The starting design is a helical minibinder of 90 residues, set against tyrosine-protein phosphatase non-receptor type 3-like from Bilateria, or possibly one domain of it.

Target sequence: MRVKCHSEECNLAYVTRQFTLTHTQRGEERKVTHLQYVAWPDHGVPDDPSDFLLFISSVRERRRGEEPLMVHCSAGIGRTGVLITMETALAQLDGGQPVFPLDIVKTVRDQRAMMVQTTCQFQFVCEAILRVYKEKQEGSSAP

Starting binder: HSKSKKRKISEEAQEKLKKIFEEYGLEGFIDALEAFFGEGEYESFDEFFEALFDFLNSIPKEEREELQEAYIAIELEFVKFFNEMEKENN

Here is the predicted structure of the unmutated complex.
């Protein structure tokens, strides 16, 4: 298996990369899009969820496509728990399902120890979900 | 020789949470909320998280679903106040 990066698009918060995976013996090629959030501060959580919400919107838009997607949050299993929680919450909102951040985080923590480890991470998730919920109730367009 | 010190939700936070319950039409649960405040002493986020989970899930699911925004806002306010308590411990 060989991997080549064809392109890289950056903004201040996240990077999008295009990879081609080639099975060298069979000659099969698969495109993989890599989305990586890079703006998470060294300590704590972002002050404002706006950039992370834009990242999640990009992840969700690309998941609706058929191309394989790799999604990566910078270092820390707790941040991965935040990403999983946000994707779960947004999928529920889109499907018209009730959203309870506490229940989602409970499920994520039960499946994987050390996910959403801190009060700051939980607070960030609640703030982000509430913002999206209010925007949908006010008739804002989905990105 | 460290002493384990439990922290309580402040009276200021308790007043804010009661107002949120009233604003969202949850007056019927204020007695339960006050009982939660009276029992609420926590040493860790895990202890707080489990207690909050048990309290909010004692409210019937159908009622929580009808007031979706209220429950998200309530969860956020609870965790904000606990986060402030942790900062004072450090």
């Amino acid at each position: 298996m060989r991997v080549k990066c064809h392109s890289e698009e950056c903004n201040l918060a996240y990077v999008t990369r295009q990879f081609t995976l080639t099975h060298t013996q069979r000659g099969e090629e698969r495109k993989v899009t890599h989305l990586q959030y890079v703006a998470w501060p060294d300590h704590g959580v972002p002050d404002d969820p706006s950039d992370f919400l834009l990242f999640i919107s990009s992840v969700r838009e690309r998941r609706r496509g058929e191309e394989p997607l790799m999604v990566h949050c910078s270092a820390g299993i707790g941040r991965t728990g935040v990403l999983i929680t946000m994707e779960t919450a947004l999928a529920q909102l889109d499907g018209g399902q009730p959203v309870f951040p506490l229940d989602i985080v409970k499920t994520v923590r039960d499946q994987r120890a050390m996910m959403v480890q801190t009060t700051c991470q939980f607070q960030f998730v609640c703030e982000a979900i509430l913002r999206v919920y209010k925007e949908k109730q006010e008739g804002s367009s989905a990105p | 020789h460290s002493k384990s010190k439990k922290r309580k939700i402040s009276e200021e936070a308790q007043e804010k949470l009661k107002k949120i319950f009233e604003e969202y039409g949850l007056e019927g649960f204020i007695d339960a909320l006050e009982a939660f405040f009276g029992e609420g002493e926590y040493e860790s986020f895990d202890e707080f998280f489990e207690a909050l989970f048990d309290f909010l899930n004692s409210i019937p699911k159908e009622e929580r679903e009808e007031l979706q925004e209220a429950y998200i806002a309530i969860e956020l306010e609870f965790v904000k106040f606990f986060n402030e308590m942790e900062k004072e411990n450090n």

All structures and outcomes here are computed rather than measured, so each statement about binding is a prediction from a modelled interface.

Binder helix 3 lays F45, F49, L52, F53 and L56 across the target surface around L102 and F122, while D46, E50 and N57 pair with target R109, K106 and D103, respectively. Helix 4 and the loop after it meet the target loop from P98 to F100. Helix 5 runs along the target helix carrying T119, Q123, C126 and Y133. Throughout, residues numbered up to 90 are the binder's, and higher numbers are the target's. Each mutant is built on the running best and compared with it.

## Mutant 1: positions 49, 50 and 65

F49->I, E50->W and E65->Q together give a predicted loss. In the starting design, F49 lies against target L102, V105, K106, R109 and F122, E50 forms a salt bridge with K106, and E65 touches P98 and F100. The mutant cannot be placed reliably on the target. Isoleucine may cover less surface than the ring, but no single substitution can be blamed. The starting design remains the running best.

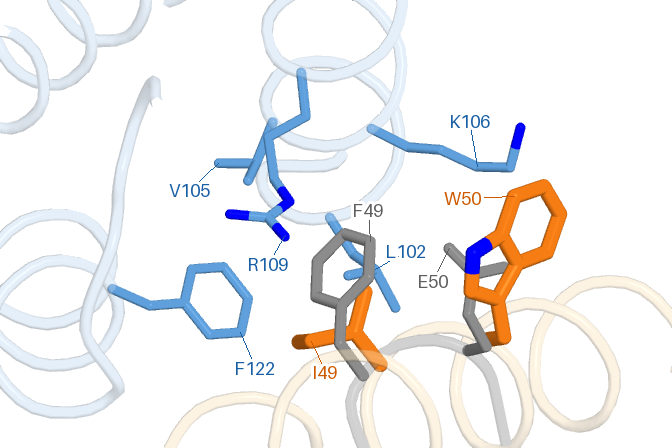
F49->I and E50->W, with old side chains in gray, new ones in orange, and target L102, V105, K106, R109 and F122 in blue. Dashes in these pictures mark polar contacts in a single prediction; a bond that most other predictions lack is treated as absent in the text.

## Mutant 2: position 68

With Q68->N, the modelled interaction gets stronger. This loop residue keeps its hydrogen bond to the backbone of target V99 and its contacts with P98 and Y133, though it no longer packs against V99. Asparagine offers the same amide on a shorter side chain, which may fit more easily here. This mutant becomes the running best.

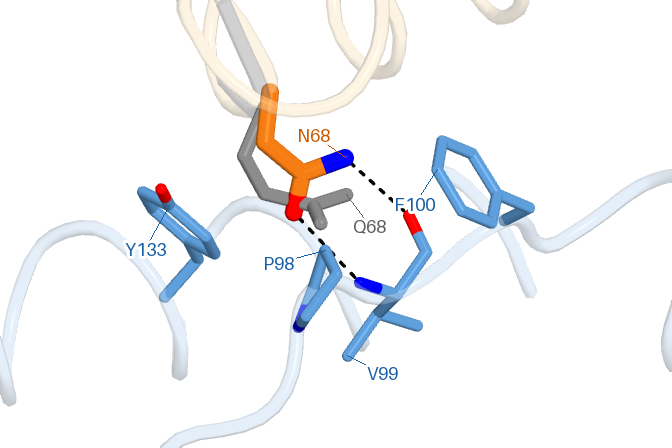
Q68->N beside target P98, V99, F100 and Y133.

## Mutant 3: positions 45 and 72

Combining F45->E with I72->L brings a large predicted loss, and neither is kept. F45 normally covers target Q117, T118, T119 and F122, while I72 sits among P101, L130 and Y133. No dependable arrangement emerges for the mutant. Putting a charge where a ring was packed is plausibly costly, although leucine's different branching may also matter.

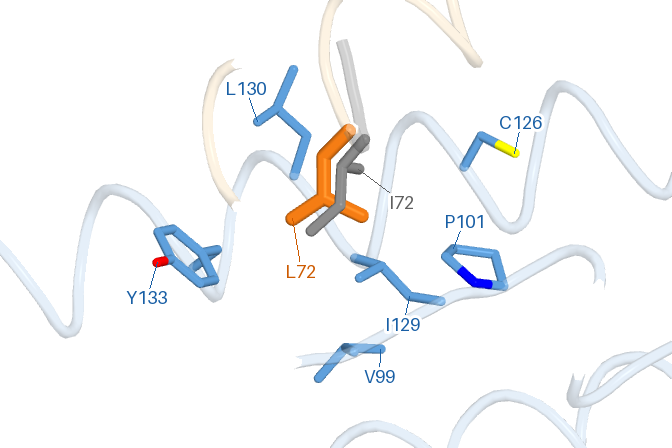
I72->L among target V99, P101, C126, I129, L130 and Y133.

## Mutant 4: position 76

L76->A weakens the modelled interaction. From helix 5, leucine reaches target C126 and E127, whereas alanine reaches only C126. Nearby I72 and A73 pick up target I129 and L130, but F49 loses R109. The new contacts apparently do not make up for leucine's bulk between the helices, so L76 stays.

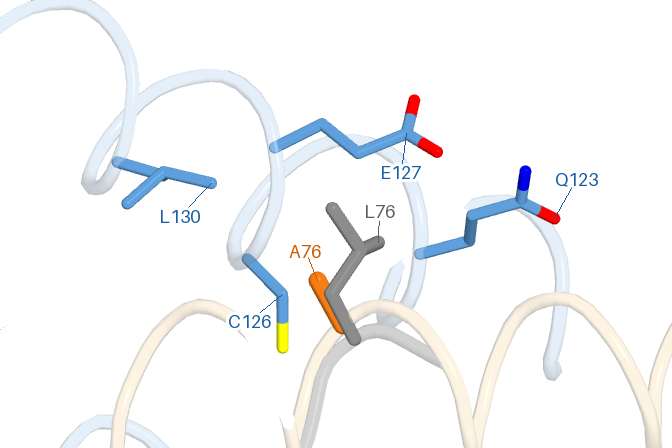
L76->A facing target Q123, C126, E127 and L130.

## Mutant 5: positions 52 and 68

When L52->A joins N68->F, the modelled interaction gets much weaker. Alanine shortens a side chain that touches target L102, and phenylalanine lacks the amide that bonds to the V99 backbone. Either could hurt, and the mutant's placement is too uncertain to tell them apart. Both are dropped.

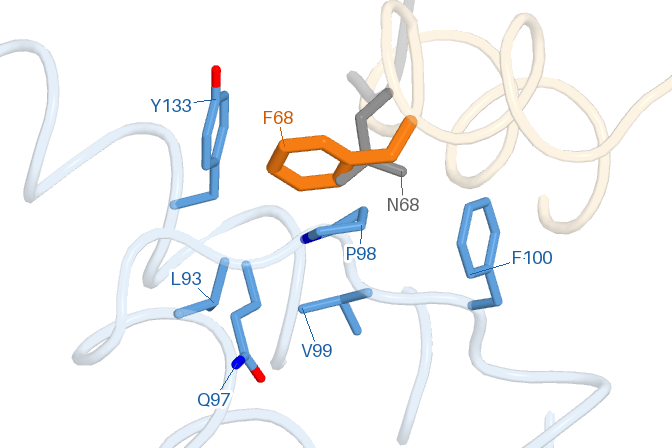
N68->F near target P98, V99, F100 and Y133.

## Mutant 6: positions 65, 69 and 75

The substitutions E65->R, E69->N and E75->S produce a large predicted loss and are discarded. In the running best, E65 meets target P98 and F100, and E69 meets Y133 and K134. E75 lies against P101, L102, F122 and C126 and hydrogen-bonds to the L102 backbone. Serine may be too small for that space, but the charge also changes considerably, and there is no trustworthy structure to settle the cause.

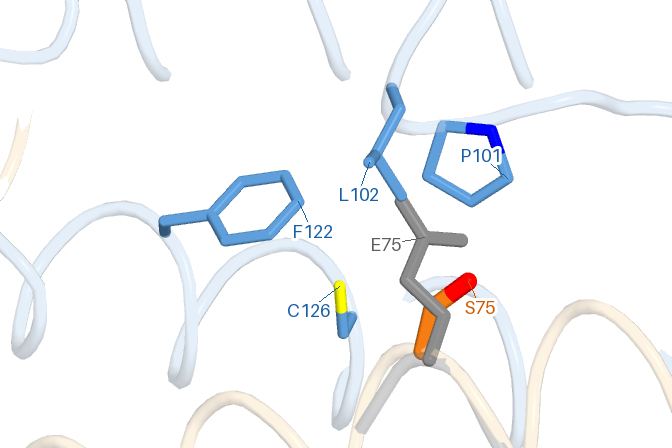
E75->S with target P101, L102, F122 and C126.

## Mutant 7: position 52

L52->F makes the modelled interaction much weaker. The ring touches target L102, as leucine does, and F45 gains R109. However, the hydrogen bonds from N57 to target D103 and from E86 to T119 disappear. A rigid ring may fit poorly here and disturb how the helices sit. Leucine is retained.

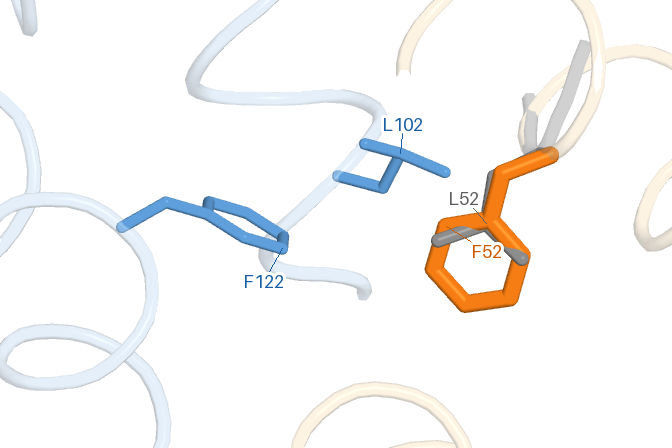
L52->F next to target L102 and F122.

## Mutant 8: position 50

After E50->K, the modelled interaction is essentially unchanged. The salt bridge to target K106 goes and lysine finds no lasting partner, while I72 gains I129. Exposed salt bridges often contribute little because water competes for both charges, which may be the case here. The running best keeps E50.

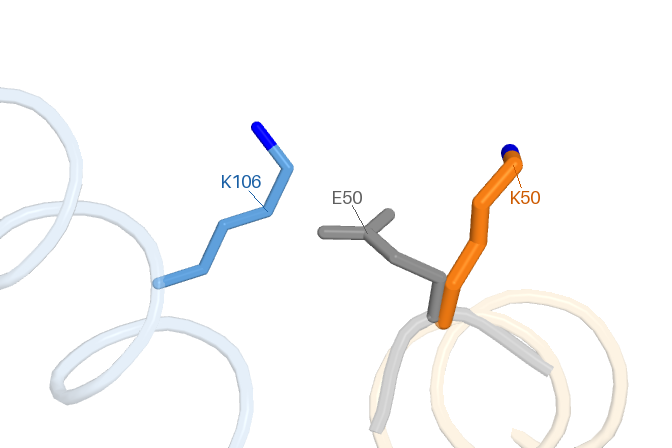
E50->K opposite target K106.

## Mutant 9: positions 35 and 53

A35->K and F53->Y yield a predicted gain, and both carry forward. Position 35, on helix 2, has no stable target contact before or after. Tyrosine covers the same target L102, D103 and K106 as phenylalanine, and N83 loses its hydrogen bond to T119. These contacts do not explain the gain or show which substitution supplies it.

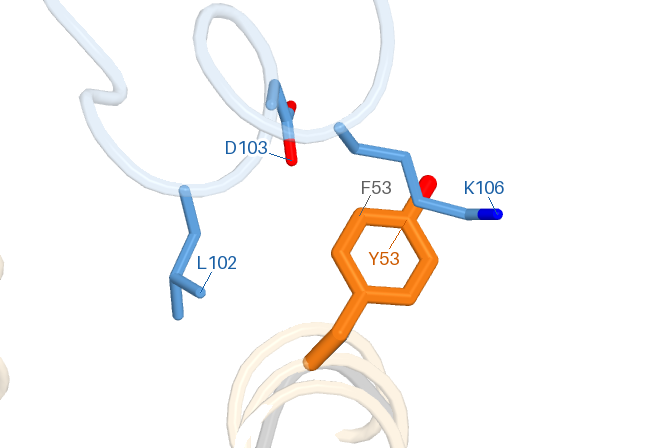
F53->Y against target L102, D103 and K106.

## Mutant 10: position 52

For L52->K, the result is a large predicted loss. Lysine still touches target L102, but brings a charge to a nonpolar spot, probably at the cost of shedding water. Y53 and N57 both lose target D103, and F45 loses Q117. New contacts from V79 and N83 to T119 evidently fail to compensate, and L52 stays.

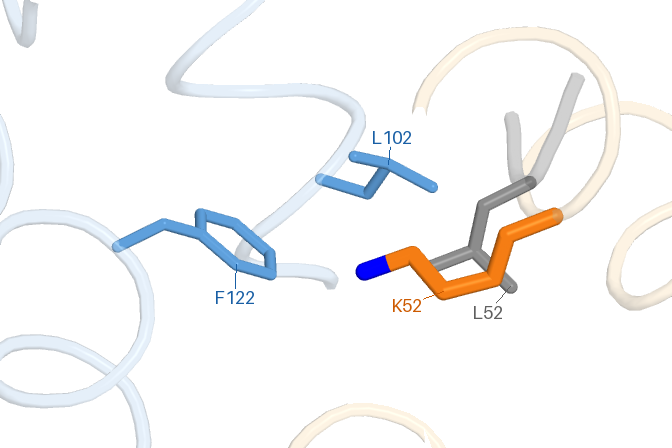
L52->K beside target L102 and F122.

## Mutant 11: positions 57 and 68

With N57->Y and N68->V, the modelled interaction gets far weaker. Tyrosine spreads over target F100, L102 and D103, and valine touches P98, V99, F100 and Y133. Yet both asparagine hydrogen bonds, to D103 and the V99 backbone, are gone. Y53 gains a bond to D103, while L56 leaves L102. Added packing seems a poor exchange for the small amides, though their shares cannot be separated. Neither substitution is kept.

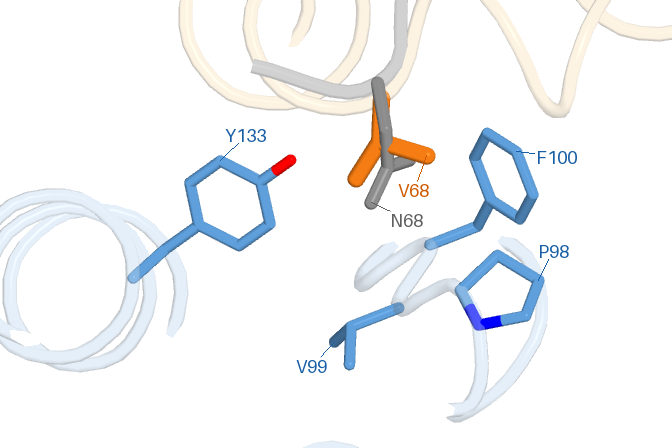
N68->V with target P98, V99, F100 and Y133.

## Mutant 12: position 45

F45->A gives a predicted loss. The ring spans target Q117, T118, T119 and F122, whereas alanine only grazes T119. Neighbouring F49 gains T119 but gives up V105 and K106, and L56 loses L102. This suggests that F45 both covers its own patch and helps seat helix 3. It remains in the running best.

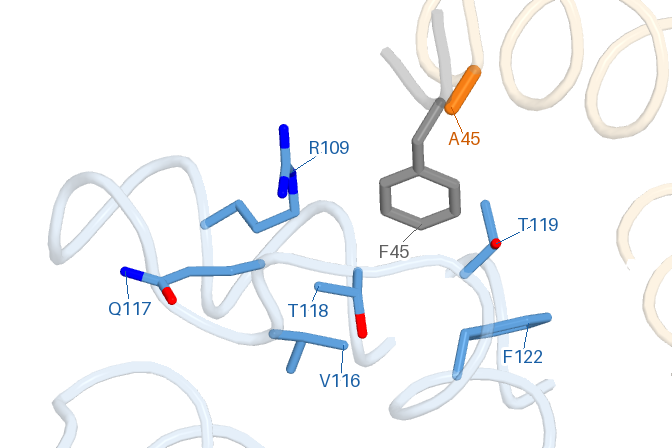
F45->A near target Q117, T118, T119 and F122.

## Mutant 13: positions 38 and 56

Pairing G38->A with L56->F strengthens the modelled interaction. Position 38 makes no lasting target contact, though alanine may steady helix 2, since it favors helices more than glycine does. F56 presents a larger nonpolar face to target L102. Elsewhere, N68 and E69 gain hydrogen bonds to Y133 and Q137, while Y71 loses F100 and E75 loses P101. Either substitution could be responsible, and both enter the running best.

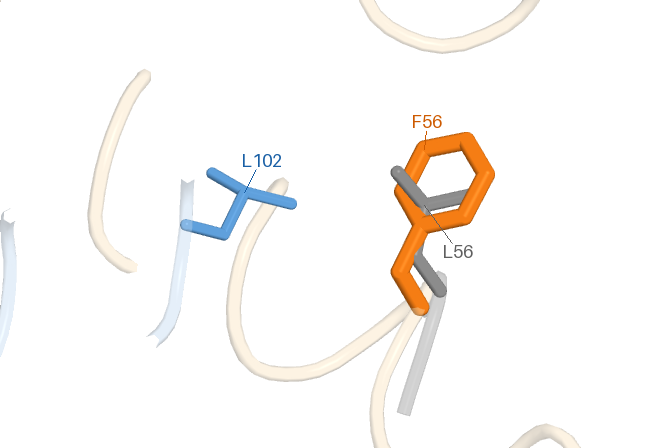
L56->F against target L102.

## Mutant 14: positions 53, 75 and 85

Y53->K, E75->V and M85->V bring a predicted gain. K53 keeps target L102 and K106 but lets go of D103. E75 by now touches only L102, whereas V75 touches both L102 and F122. Position 85 has no steady contact in either form. Y71 and I72 gain F100 and C126, while N68 releases P98 and V99, backbone bond included. Valine plausibly suits this nonpolar patch better than a carboxylate, but its effect is not isolated. All three carry forward.

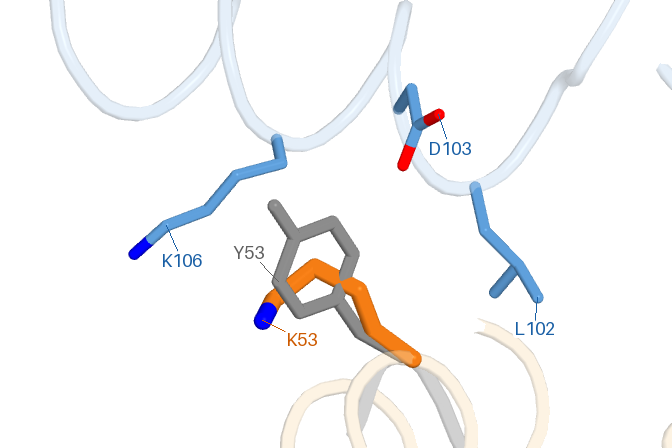
Y53->K beside target L102, D103 and K106.

## Mutant 15: position 50

E50->D leaves the modelled interaction about level. Aspartate keeps the negative charge but is shorter, and it loses both the packing and the salt bridge with target K106. As with lysine at this position, the pairing appears dispensable. The running best is unchanged.

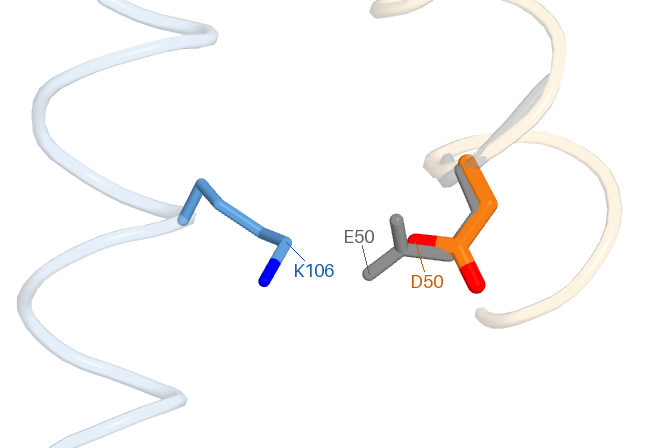
E50->D opposite target K106.

## Mutant 16: position 68

The reversal N68->Q results in a predicted loss, so N68 stays. Asparagine now only brushes target Y133, while glutamine reaches P98, V99 and Y133 and restores the V99 backbone bond. On helix 3, however, F49 loses R109, K53 loses L102, and N57 loses its bond to D103. The longer side chain may win local contacts at the expense of the overall fit.

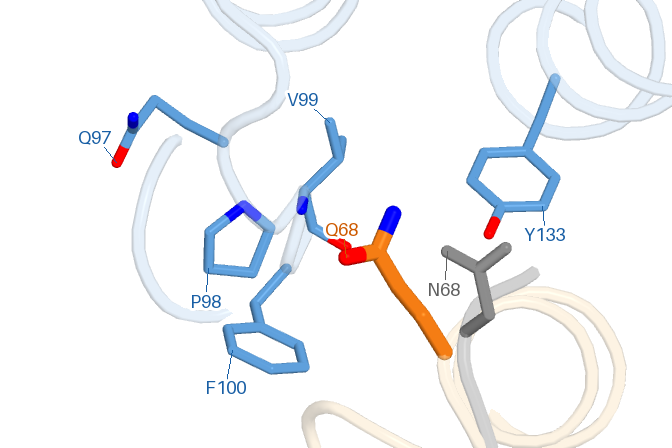
N68->Q near target Q97, P98, V99, F100 and Y133.

## Mutant 17: position 65

The modelled effect of E65->W is a weaker interaction. Despite its size, tryptophan touches only target P98, where glutamate touches F100 as well. K53 gains a salt bridge to D103 and N68 regains its V99 bond, but N57 loses D103, F49 loses R109 and I72 loses C126. The bulky ring seems to rearrange the interface without improving it. E65 is retained.

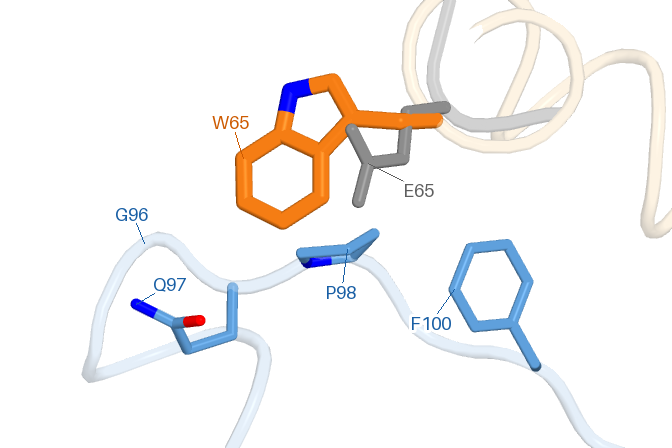
E65->W beside target G96, Q97, P98 and F100.

## Mutant 18: positions 52 and 64

L52->M together with R64->F gives a predicted loss. Methionine reaches target F122 as well as L102, but F64 hardly meets F100, which arginine rests against. E65 also loses P98 and F100, and N57 loses D103, although K53 and N68 gain polar contacts. A looser hold on the target loop may contribute, as may the altered shape at position 52. Both substitutions are set aside.

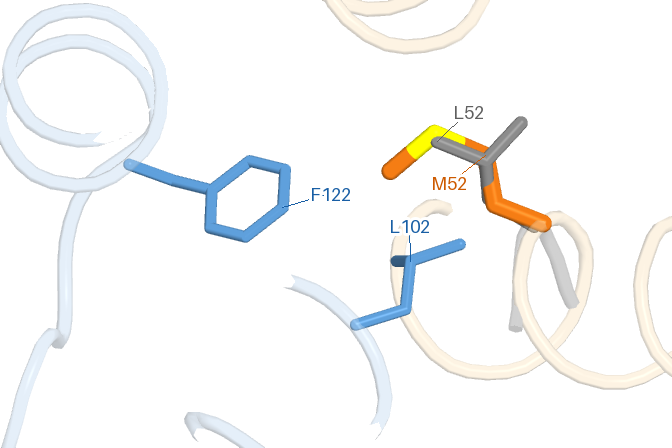
L52->M with target L102 and F122.

## Mutant 19: positions 45, 65 and 69

With F45->L, E65->K and E69->M, the modelled interaction gets much weaker, and none is kept. The binder shifts on the target. L45 has no stable contact, K65 moves from target P98 and F100 to Y133, and M69 keeps Y133 without the bond to Q137. D46 switches from R109 to K106, and E50 approaches the like charge of D103. Losing the F45 ring may help unseat the binder, but the other substitutions could contribute too.

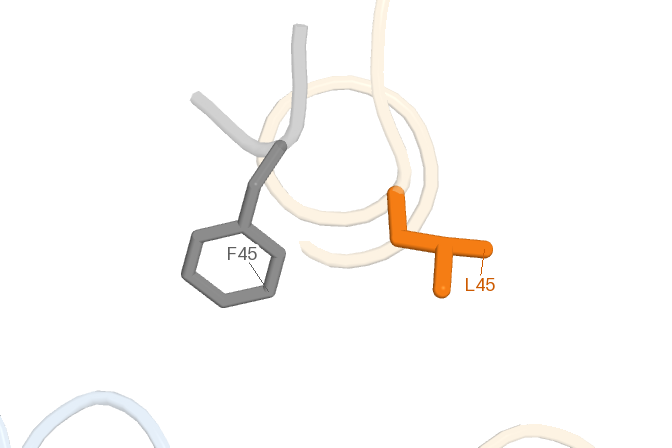
F45->L with the old binder overlaid on the new pose, and no target residue near enough to draw.

## What this target wants

The overall best is mutant 14, a large predicted gain over the start, with a confidently modelled interface. Relative to the starting design, it carries A35->K, G38->A, F53->K, L56->F, Q68->N, E75->V and M85->V.

Final binder: HSKSKKRKISEEAQEKLKKIFEEYGLEGFIDALEKFFAEGEYESFDEFFEALKDFFNSIPKEEREELNEAYIAIVLEFVKFFNEVEKENN

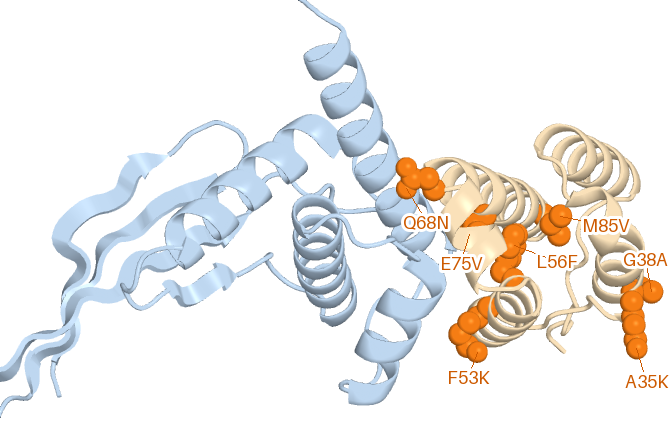
The final complex, with the target in pale blue, the binder in pale orange and side chains that differ from the start as orange spheres.

The predictions favor a closely fitted nonpolar face over target L102 and F122. On binder helix 3, this means a ring at 45 and leucine at 52, both supported by single substitutions. Phenylalanines at 49 and 56 complete that side, though their evidence comes from combined changes. On helix 5, leucine is favored over alanine at 76, and the best design places I72, V75 and V79 alongside it.

Around this face, the predictions favor particular polar side chains. Asparagine is preferred to glutamine at binder position 68 in two backgrounds, despite touching less of the target. The hydrogen bond from N57 to target D103 vanishes in several predicted losses and looks worth preserving, although N57 is never changed alone. The best design also keeps D46 paired with target R109, and R64 and E65 against F100. Position 50 tolerates either charge, and both tyrosine and lysine at 53 appear in predicted gains.

The changes to avoid, on these predictions, are trimming binder positions 45 or 76 to alanine, putting phenylalanine or lysine at 52, and placing tryptophan at 65. A larger side chain or an extra contact needs to be judged by what happens across the rest of the interface.